Side-chain changes in a minibinder against a Flavobacteriaceae response regulator

The starting design is a 91-residue helical minibinder that rests its first and fourth helices against a largely helical face of a response regulator from Flavobacteriaceae. All structures and outcomes described here come from computation, and none has been measured experimentally.

The target sequence, which may be one domain of the protein: MIKTVLVIEDDLITMYLNKMVLESSSFCDNIVEATNGEEALSYFENIEKGDIPMDNLPEVILLDLNMPVMDGWEFFETYLQKFPEFAKKTKIFILSSSTNHEDQERVQKDPNIAAFLSKPLDEEVHFNIINSSFNKQ

The starting binder sequence: SRRRRRLNYKLFLLGGSTYRMLKHFGVDNVTKEELKKVAEDAVEEAGGVDEDFLTESLLDFIKKKMPEDDFEKAKDEIRSNLRRMIEKLFN

The predicted pose of the binder on its target:
Amino acid sequence: MIKTVLVIEDDLITMYLNKMVLESSSFCDNIVEATNGEEALSYFENIEKGDIPMDNLPEVILLDLNMPVMDGWEFFETYLQKFPEFAKKTKIFILSSSTNHEDQERVQKDPNIAAFLSKPLDEEVHFNIINSSFNKQ
Amino acid sequence: SRRRRRLNYKLFLLGGSTYRMLKHFGVDNVTKEELKKVAEDAVEEAGGVDEDFLTESLLDFIKKKMPEDDFEKAKDEIRSNLRRMIEKLFN
Repeated sequence: MIKTVLVIEDDLITMYLNKMVLESSSFCDNIVEATNGEEALSYFENIEKGDIPMDNLPEVILLDLNMPVMDGWEFFETYLQKFPEFAKKTKIFILSSSTNHEDQERVQKDPNIAAFLSKPLDEEVHFNIINSSFNKQ
Repeated sequence: SRRRRRLNYKLFLLGGSTYRMLKHFGVDNVTKEELKKVAEDAVEEAGGVDEDFLTESLLDFIKKKMPEDDFEKAKDEIRSNLRRMIEKLFN
């Protein structure tokens, strides 16, 4: 059972749908929402400061690429740089509509990305992929 | 059947997602189950998923749950949100 999933998504409609998919399947105990990369980074800063318990460190990050303020790639790079010990305990999945070949090649080459998941989030399509990444199957 | 089960699941997601969207607009007097039922009835009446009919059926139900002035101010945004939810779920 995954305890905490962080969903990083700027589109509120997509966020409503993602939450319904995660909740209806009882995929995790807690869903944390961030609407851009800065909000997501603040969540991890709050864990580091002790304002949020370490038990609430997300085991899964569902990361959109196209976001205002701080896009998905900028978040990804900053997160790995600032929080390398947290990154060892988290699995990052790109959840995006992007058909950009550069994005897809980057995902394939980067060992810090567990998989690319095409939007929309779908229990039948994606949950086996996510669960398989936790090598205890 | 799998097709029927997948349709029912998507209607469930639509009901729940609409519920969450409506809380953003301060609408607290509807349930996920009511919204799902409106969507189910619309699909049955149209003989399938007709995106415009489904959107307007949900919008008409929501109109009855809001003060008239509040609905008129929000209706275009609510309609747009409903269309986007339906598009993402059924296309």

Binder helix 1 lays F12, L13, S17, R20 and M21 along a stretch of target helix running from Y16 to S24, while its R5 and R6 reach the acidic target residues D122 and E124. Binder helix 4 gathers N81, R84, M85, K88 and L89 around target I13, Y16 and L17, with R84 and K88 forming salt bridges to target D11. Each mutant is compared with the baseline, the best design so far, which is initially this one.

The binder change L13->P, in helix 1, is computed to be strongly unfavorable. The leucine lies against target M20 and V21, whereas the mutant cannot be placed reliably on the target. Proline has less nonpolar reach and lacks the backbone NH that a helix needs, so it probably harms both the contact and the helix carrying it.

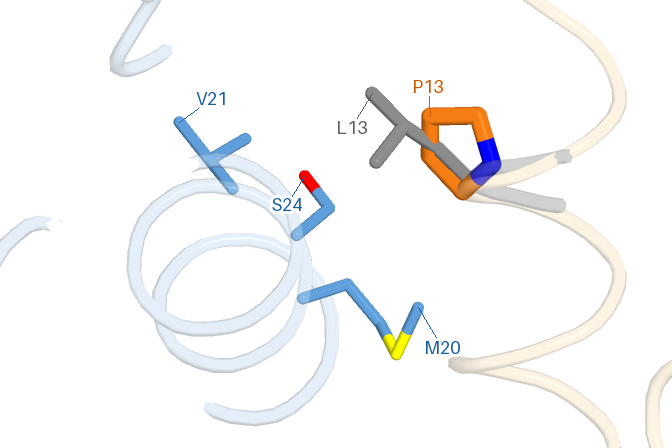
L13->P overlaid on the earlier design's pose near target M20, V21 and S24, with the old side chain gray, the new one orange and target residues blue. These views use one predicted model apiece and draw its polar contacts as dashes; only those that persist from model to model count as bonds in the text.

F12->W, one position earlier in the binder, gives a predicted loss. Both aromatic rings touch target M20 and S24, so the contacts do not explain the difference. The larger indole may simply fit this spot less comfortably.

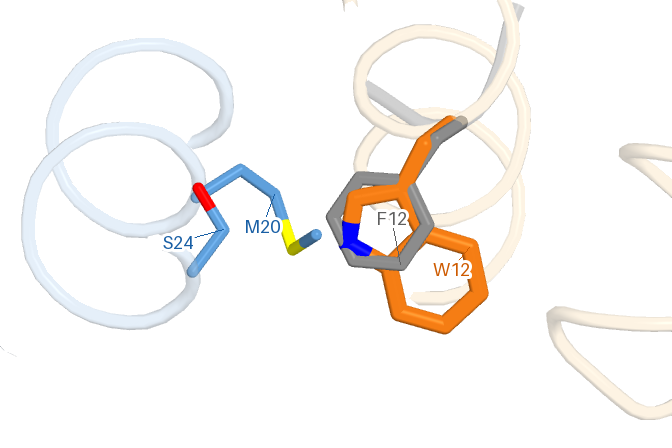
F12->W beside target M20 and S24.

In binder helix 4, R84->L brings a large predicted loss. Arginine pairs its charged tip with target D11 and also leans on target I13. Leucine could supply nonpolar contact but has nothing to offer a carboxylate, which may be why no dependable binding arrangement emerges.

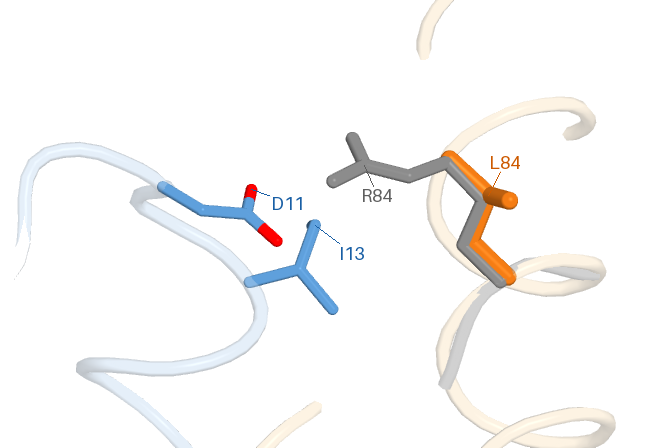
R84->L with target D11 and I13.

Changing binder R5->L and Y9->I together is computed to be highly unfavorable. In the baseline, R5 forms a salt bridge with target E124, and Y9 only grazes target V21, S24 and E123. The mutant, whose placement is uncertain, has aliphatic groups in place of both polar ones near an acidic patch. The blame cannot be divided between the changes.

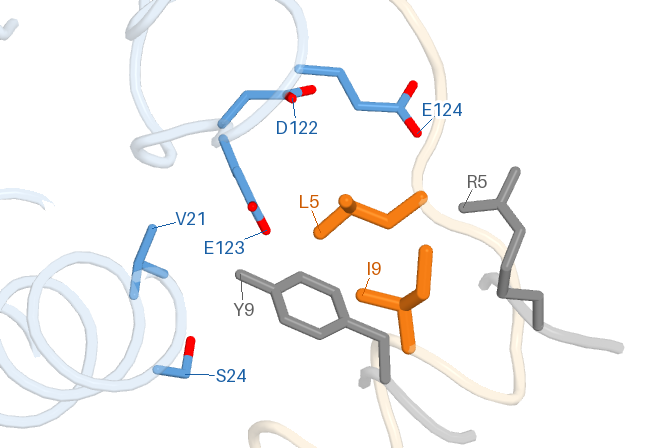
R5->L and Y9->I near target V21, S24, D122, E123 and E124.

A large loss is predicted for the binder change M85->Y. The methionine of helix 4 fits against target I13 and Y16, and with tyrosine the complex is no longer modelled with confidence. A flexible chain can bend around these side chains in a way that a broad, rigid ring presumably cannot.

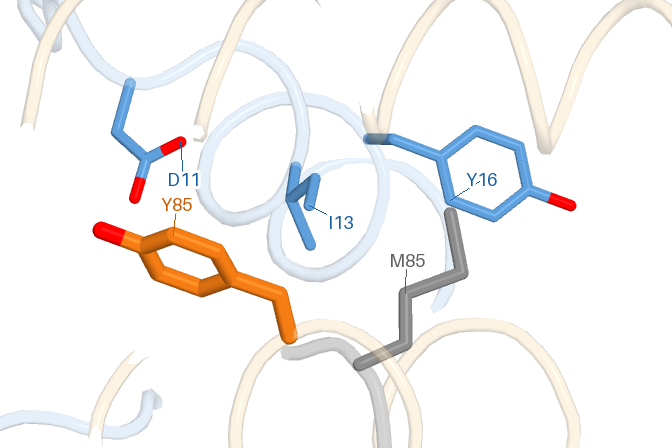
M85->Y among target D11, I13 and Y16.

L89->E, near the end of binder helix 4, is computed to be very unfavorable. The leucine meets target L17 in a purely hydrophobic contact, and the mutant finds no well-defined position. Burying a carboxylate against leucine would cost it its water without providing a partner, a likely source of the loss.

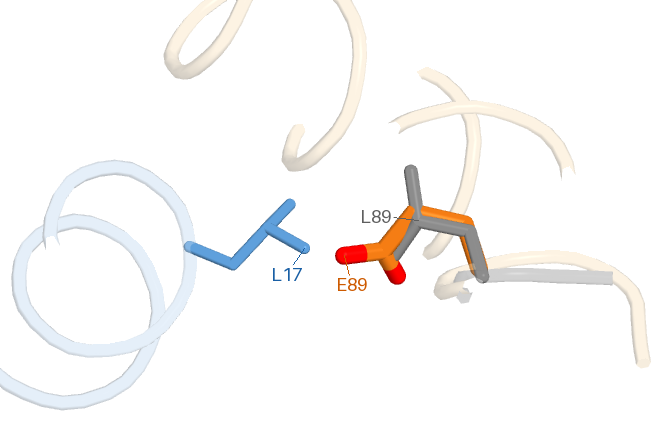
L89->E superimposed on the earlier design's pose beside target L17.

The binder pair R6->L and R84->V produces a large predicted loss. R6 in helix 1 bridges to target D122 and E124, while R84 in helix 4 bridges to target D11 and touches I13. With neither charge, the docking becomes unreliable. Since leucine at position 84 is already very damaging alone, this mutant says little about R6 itself.

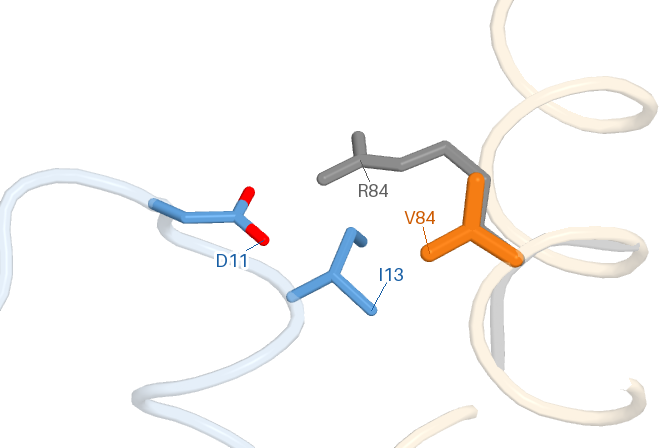
R84->V laid onto the earlier design's pose with target D11 and I13.

The binder mutant L13->E is computed to be strongly unfavorable. It puts a negative charge where leucine covers target M20 and V21, and no trustworthy complex results. Glutamate is readily accommodated in helices, so the likely problem is its chemistry against this nonpolar surface.

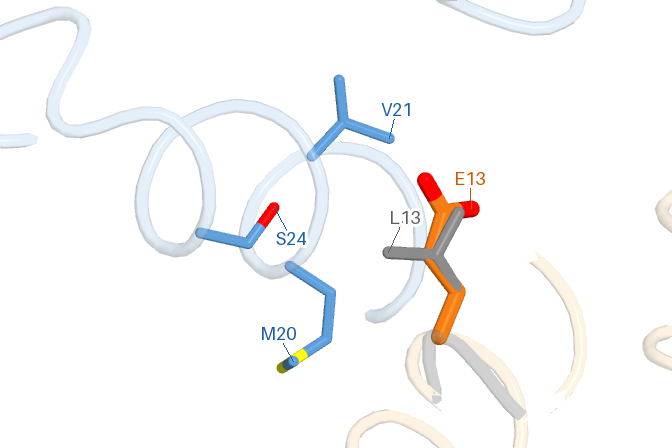
L13->E overlaid on the earlier design's pose near target M20, V21 and S24.

S17->A, in binder helix 1, yields a predicted gain. Serine and alanine both sit against target Y16 and L17, so the partners are the same. The benefit plausibly comes from removing a hydroxyl from hydrophobic surroundings, and from the greater helical preference of alanine. A17 enters the baseline.

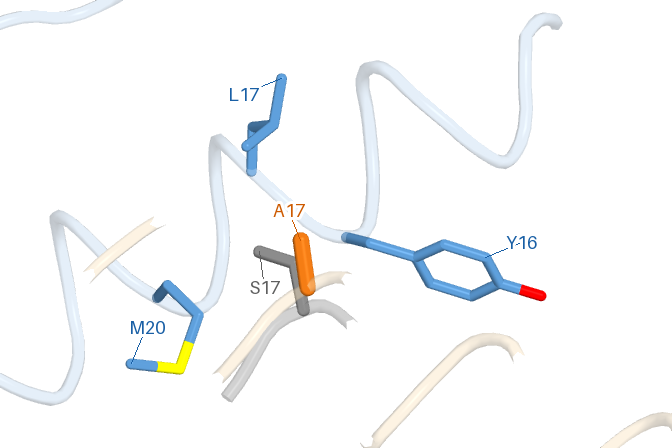
S17->A facing target Y16, L17 and M20.

Combining binder A17->L with R20->K leads to a large predicted loss. In the baseline, A17 nestles against target Y16 and L17, and R20 lies along target Y16 and K19 while forming a salt bridge with E23. The mutant has no reliable placement. Lysine preserves the charge, so crowding by leucine is a reasonable suspicion, although neither change is tested alone.

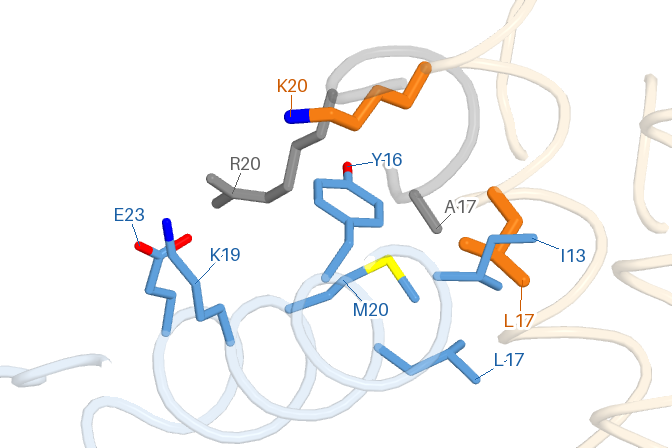
A17->L and R20->K with target I13, Y16, L17, K19, M20 and E23.

N81->I, in binder helix 4, is computed to be highly unfavorable. Asparagine rests on target I13, but isoleucine only brushes it. Elsewhere, binder A17 and M21 lose touch with target Y16, and binder R20 with target K19. This spread of effects suggests that the branched side chain disturbs the seating of the binder as a whole.

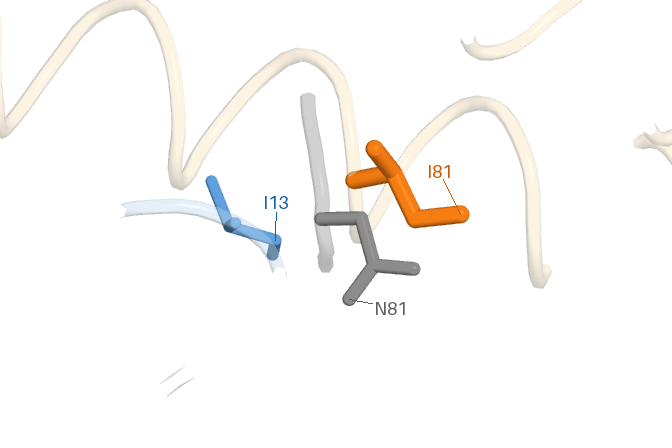
N81->I next to target I13.

For binder R20->M, the outcome is a predicted gain. Arginine has a salt bridge with target E23, but it also holds its positive charge close to target K19. Methionine keeps the contacts with target Y16 and K19 and adds one with target M20, which K32 of binder helix 2 now touches too. Relief from repulsion and better nonpolar coverage appear to outweigh the missing salt bridge. The baseline now carries A17 and M20.

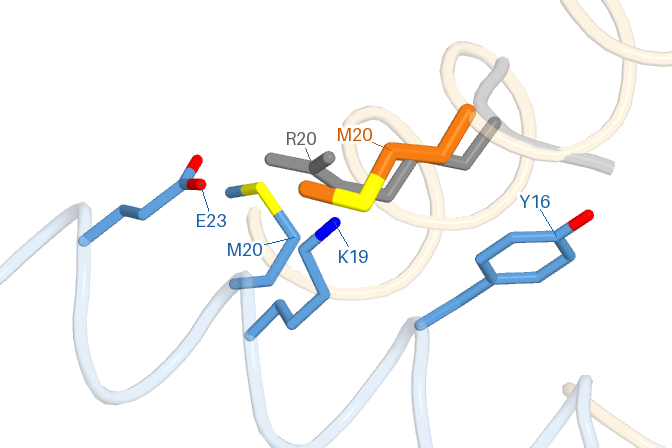
R20->M with target Y16, K19, M20 and E23.

The binder change L13->K is computed to be very unfavorable. Lysine makes only glancing contact with target M20 and V21, and binder R5 and R6 lose their salt bridges to the D122 and E124 region of the target. New contacts appear, from binder M20 and K32 to target E23 and from binder M85 to target Y16, but evidently do not compensate. Position 13 thus seems to tolerate neither sign of charge.

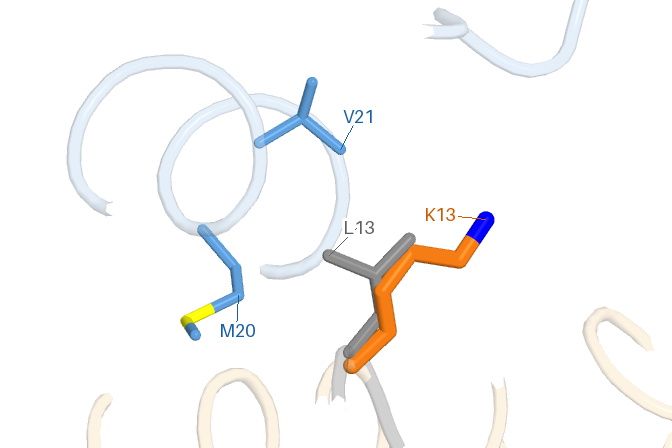
L13->K opposite target M20 and V21.

A loss is predicted for Y9->W in binder helix 1. In the current baseline, the tyrosine forms a hydrogen bond to the backbone of target E123. Tryptophan instead lies against target S24, and the salt bridge between binder R5 and target E124 also disappears. The extra ring surface seems a poor exchange for a well-placed hydroxyl.

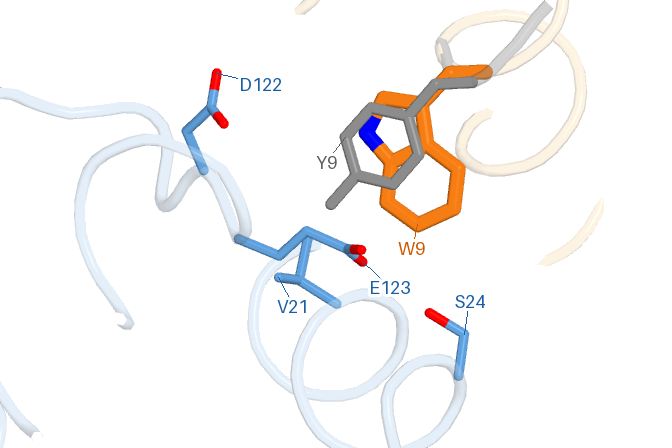
Y9->W near target V21, S24, D122 and E123.

Binder N81->M is computed to be essentially neutral, and the baseline keeps its asparagine. Methionine touches target I13 just as asparagine does. Read alongside the isoleucine mutant, this suggests that position 81 gains little from hydrophobicity as such, and that branching next to the backbone is what it handles badly.

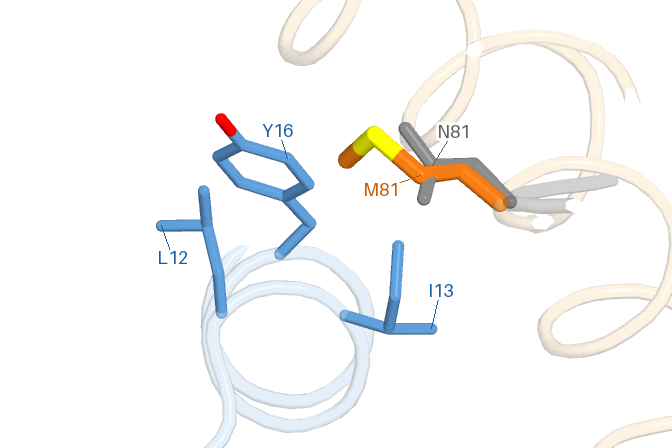
N81->M with target L12, I13 and Y16.

R84->Y in the binder gives a predicted loss. Tyrosine retains contact with target I13 and lies against D11, but offers that aspartate a hydrogen bond in place of a salt bridge. Binder K88 also loses its interactions with target D11, I13 and T14. The loss is smaller than that of leucine in the starting design, consistent with a polar tip partly standing in for the charge.

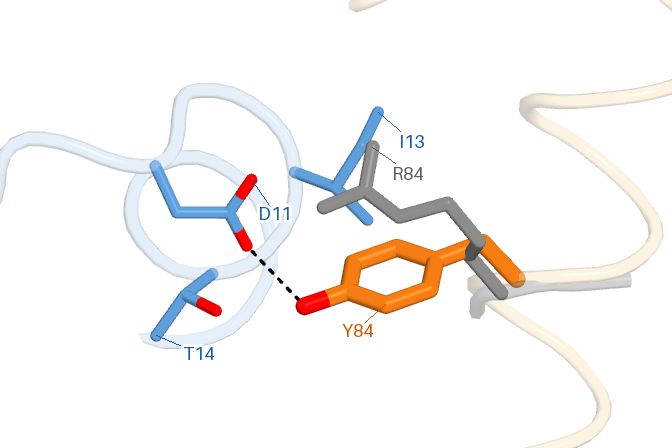
R84->Y with target D11, I13 and T14.

Together, binder L13->E and G16->M are computed to be strongly unfavorable. L13 covers target M20 and V21, while G16 scarcely reaches target M20, and the mutant again lacks a dependable position. Glutamate alone is very damaging in the starting design. The added methionine does not rescue it, and its own effect remains unknown.

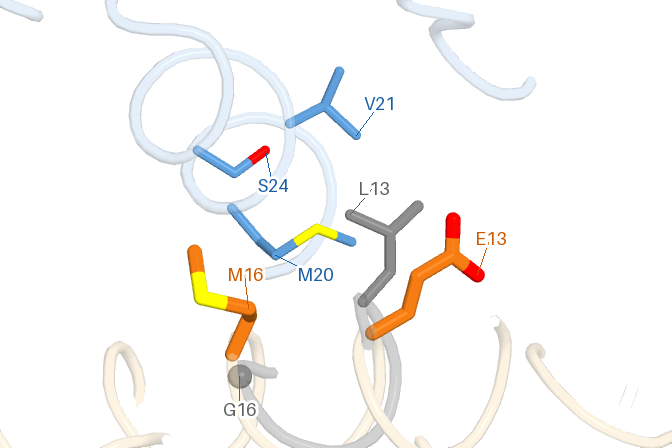
L13->E and G16->M near target M20, V21 and S24.

The binder changes F12->H and K88->I jointly bring a predicted gain. In helix 1, histidine keeps the contact with target M20 but lets go of S24. In helix 4, isoleucine gives up the lysine's salt bridge to target D11, hydrogen bond to T14 and contact with I13, yet stays on L17 and reaches P120. Binder K32 trades its contact with target M20 for a salt bridge to E23, and binder R5 loses its bridge to target E124. Better hydrophobic coverage at position 88 is a plausible cause, but neither change can be credited separately. Both join the baseline.

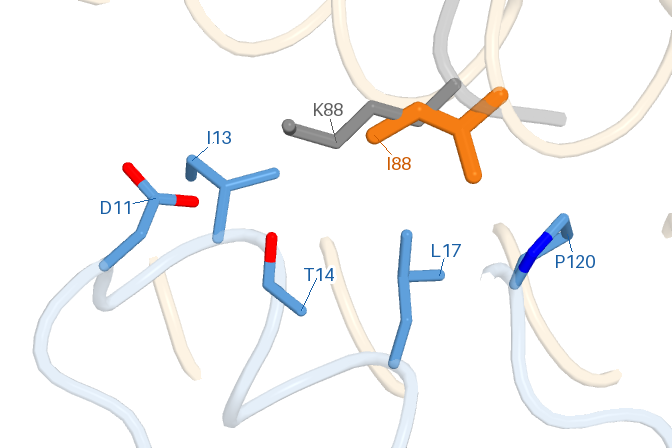
K88->I with target D11, I13, T14, L17 and P120.

This mutant is the best design overall, differing from the start by F12->H, S17->A, R20->M and K88->I. Its interface is modelled with confidence, and the predicted gain over the starting design is large.

The final binder sequence: SRRRRRLNYKLHLLGGATYMMLKHFGVDNVTKEELKKVAEDAVEEAGGVDEDFLTESLLDFIKKKMPEDDFEKAKDEIRSNLRRMIEILFN

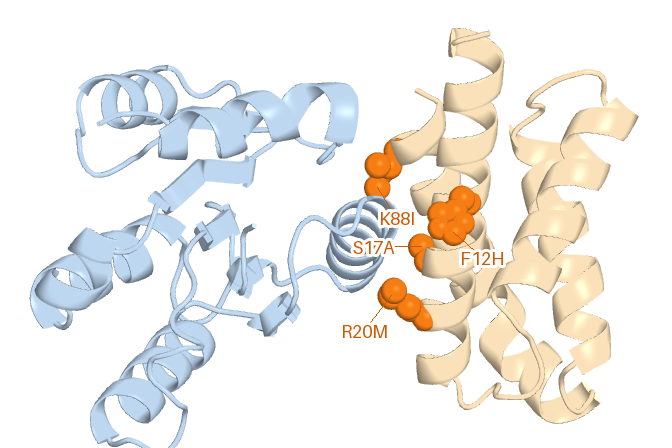
The whole final complex, with the target pale blue, the binder pale orange and the side chains that differ from the start as orange spheres.

The predictions favor a binder that covers the hydrophobic strip of target I13, Y16, L17, M20 and V21 with closely fitting nonpolar side chains. On the binder, this means leucine at 13 and 89, a small alanine at 17, and flexible methionines at 20 and 85, with M21 also lying against target Y16. Isoleucine at 88, reaching target L17 and P120, is favored in combination with histidine at 12, while position 81 accepts asparagine or methionine.

Around that strip, the predictions favor polar partners for the target's acidic residues, most clearly binder R84 for target D11 and binder Y9 for the backbone of target E123. The final model also pairs binder R6 with target D122 and E124, binder R2 with target E124, and binder K32 with target E23, though their individual worth is untested. The computed outcomes argue against charge at binder positions 13 and 89, proline at 13, larger rings at 9, 12 and 85, isoleucine at 81, and removing the charge at 84. Beside target K19, they prefer a neutral side chain to arginine, even at the price of a salt bridge.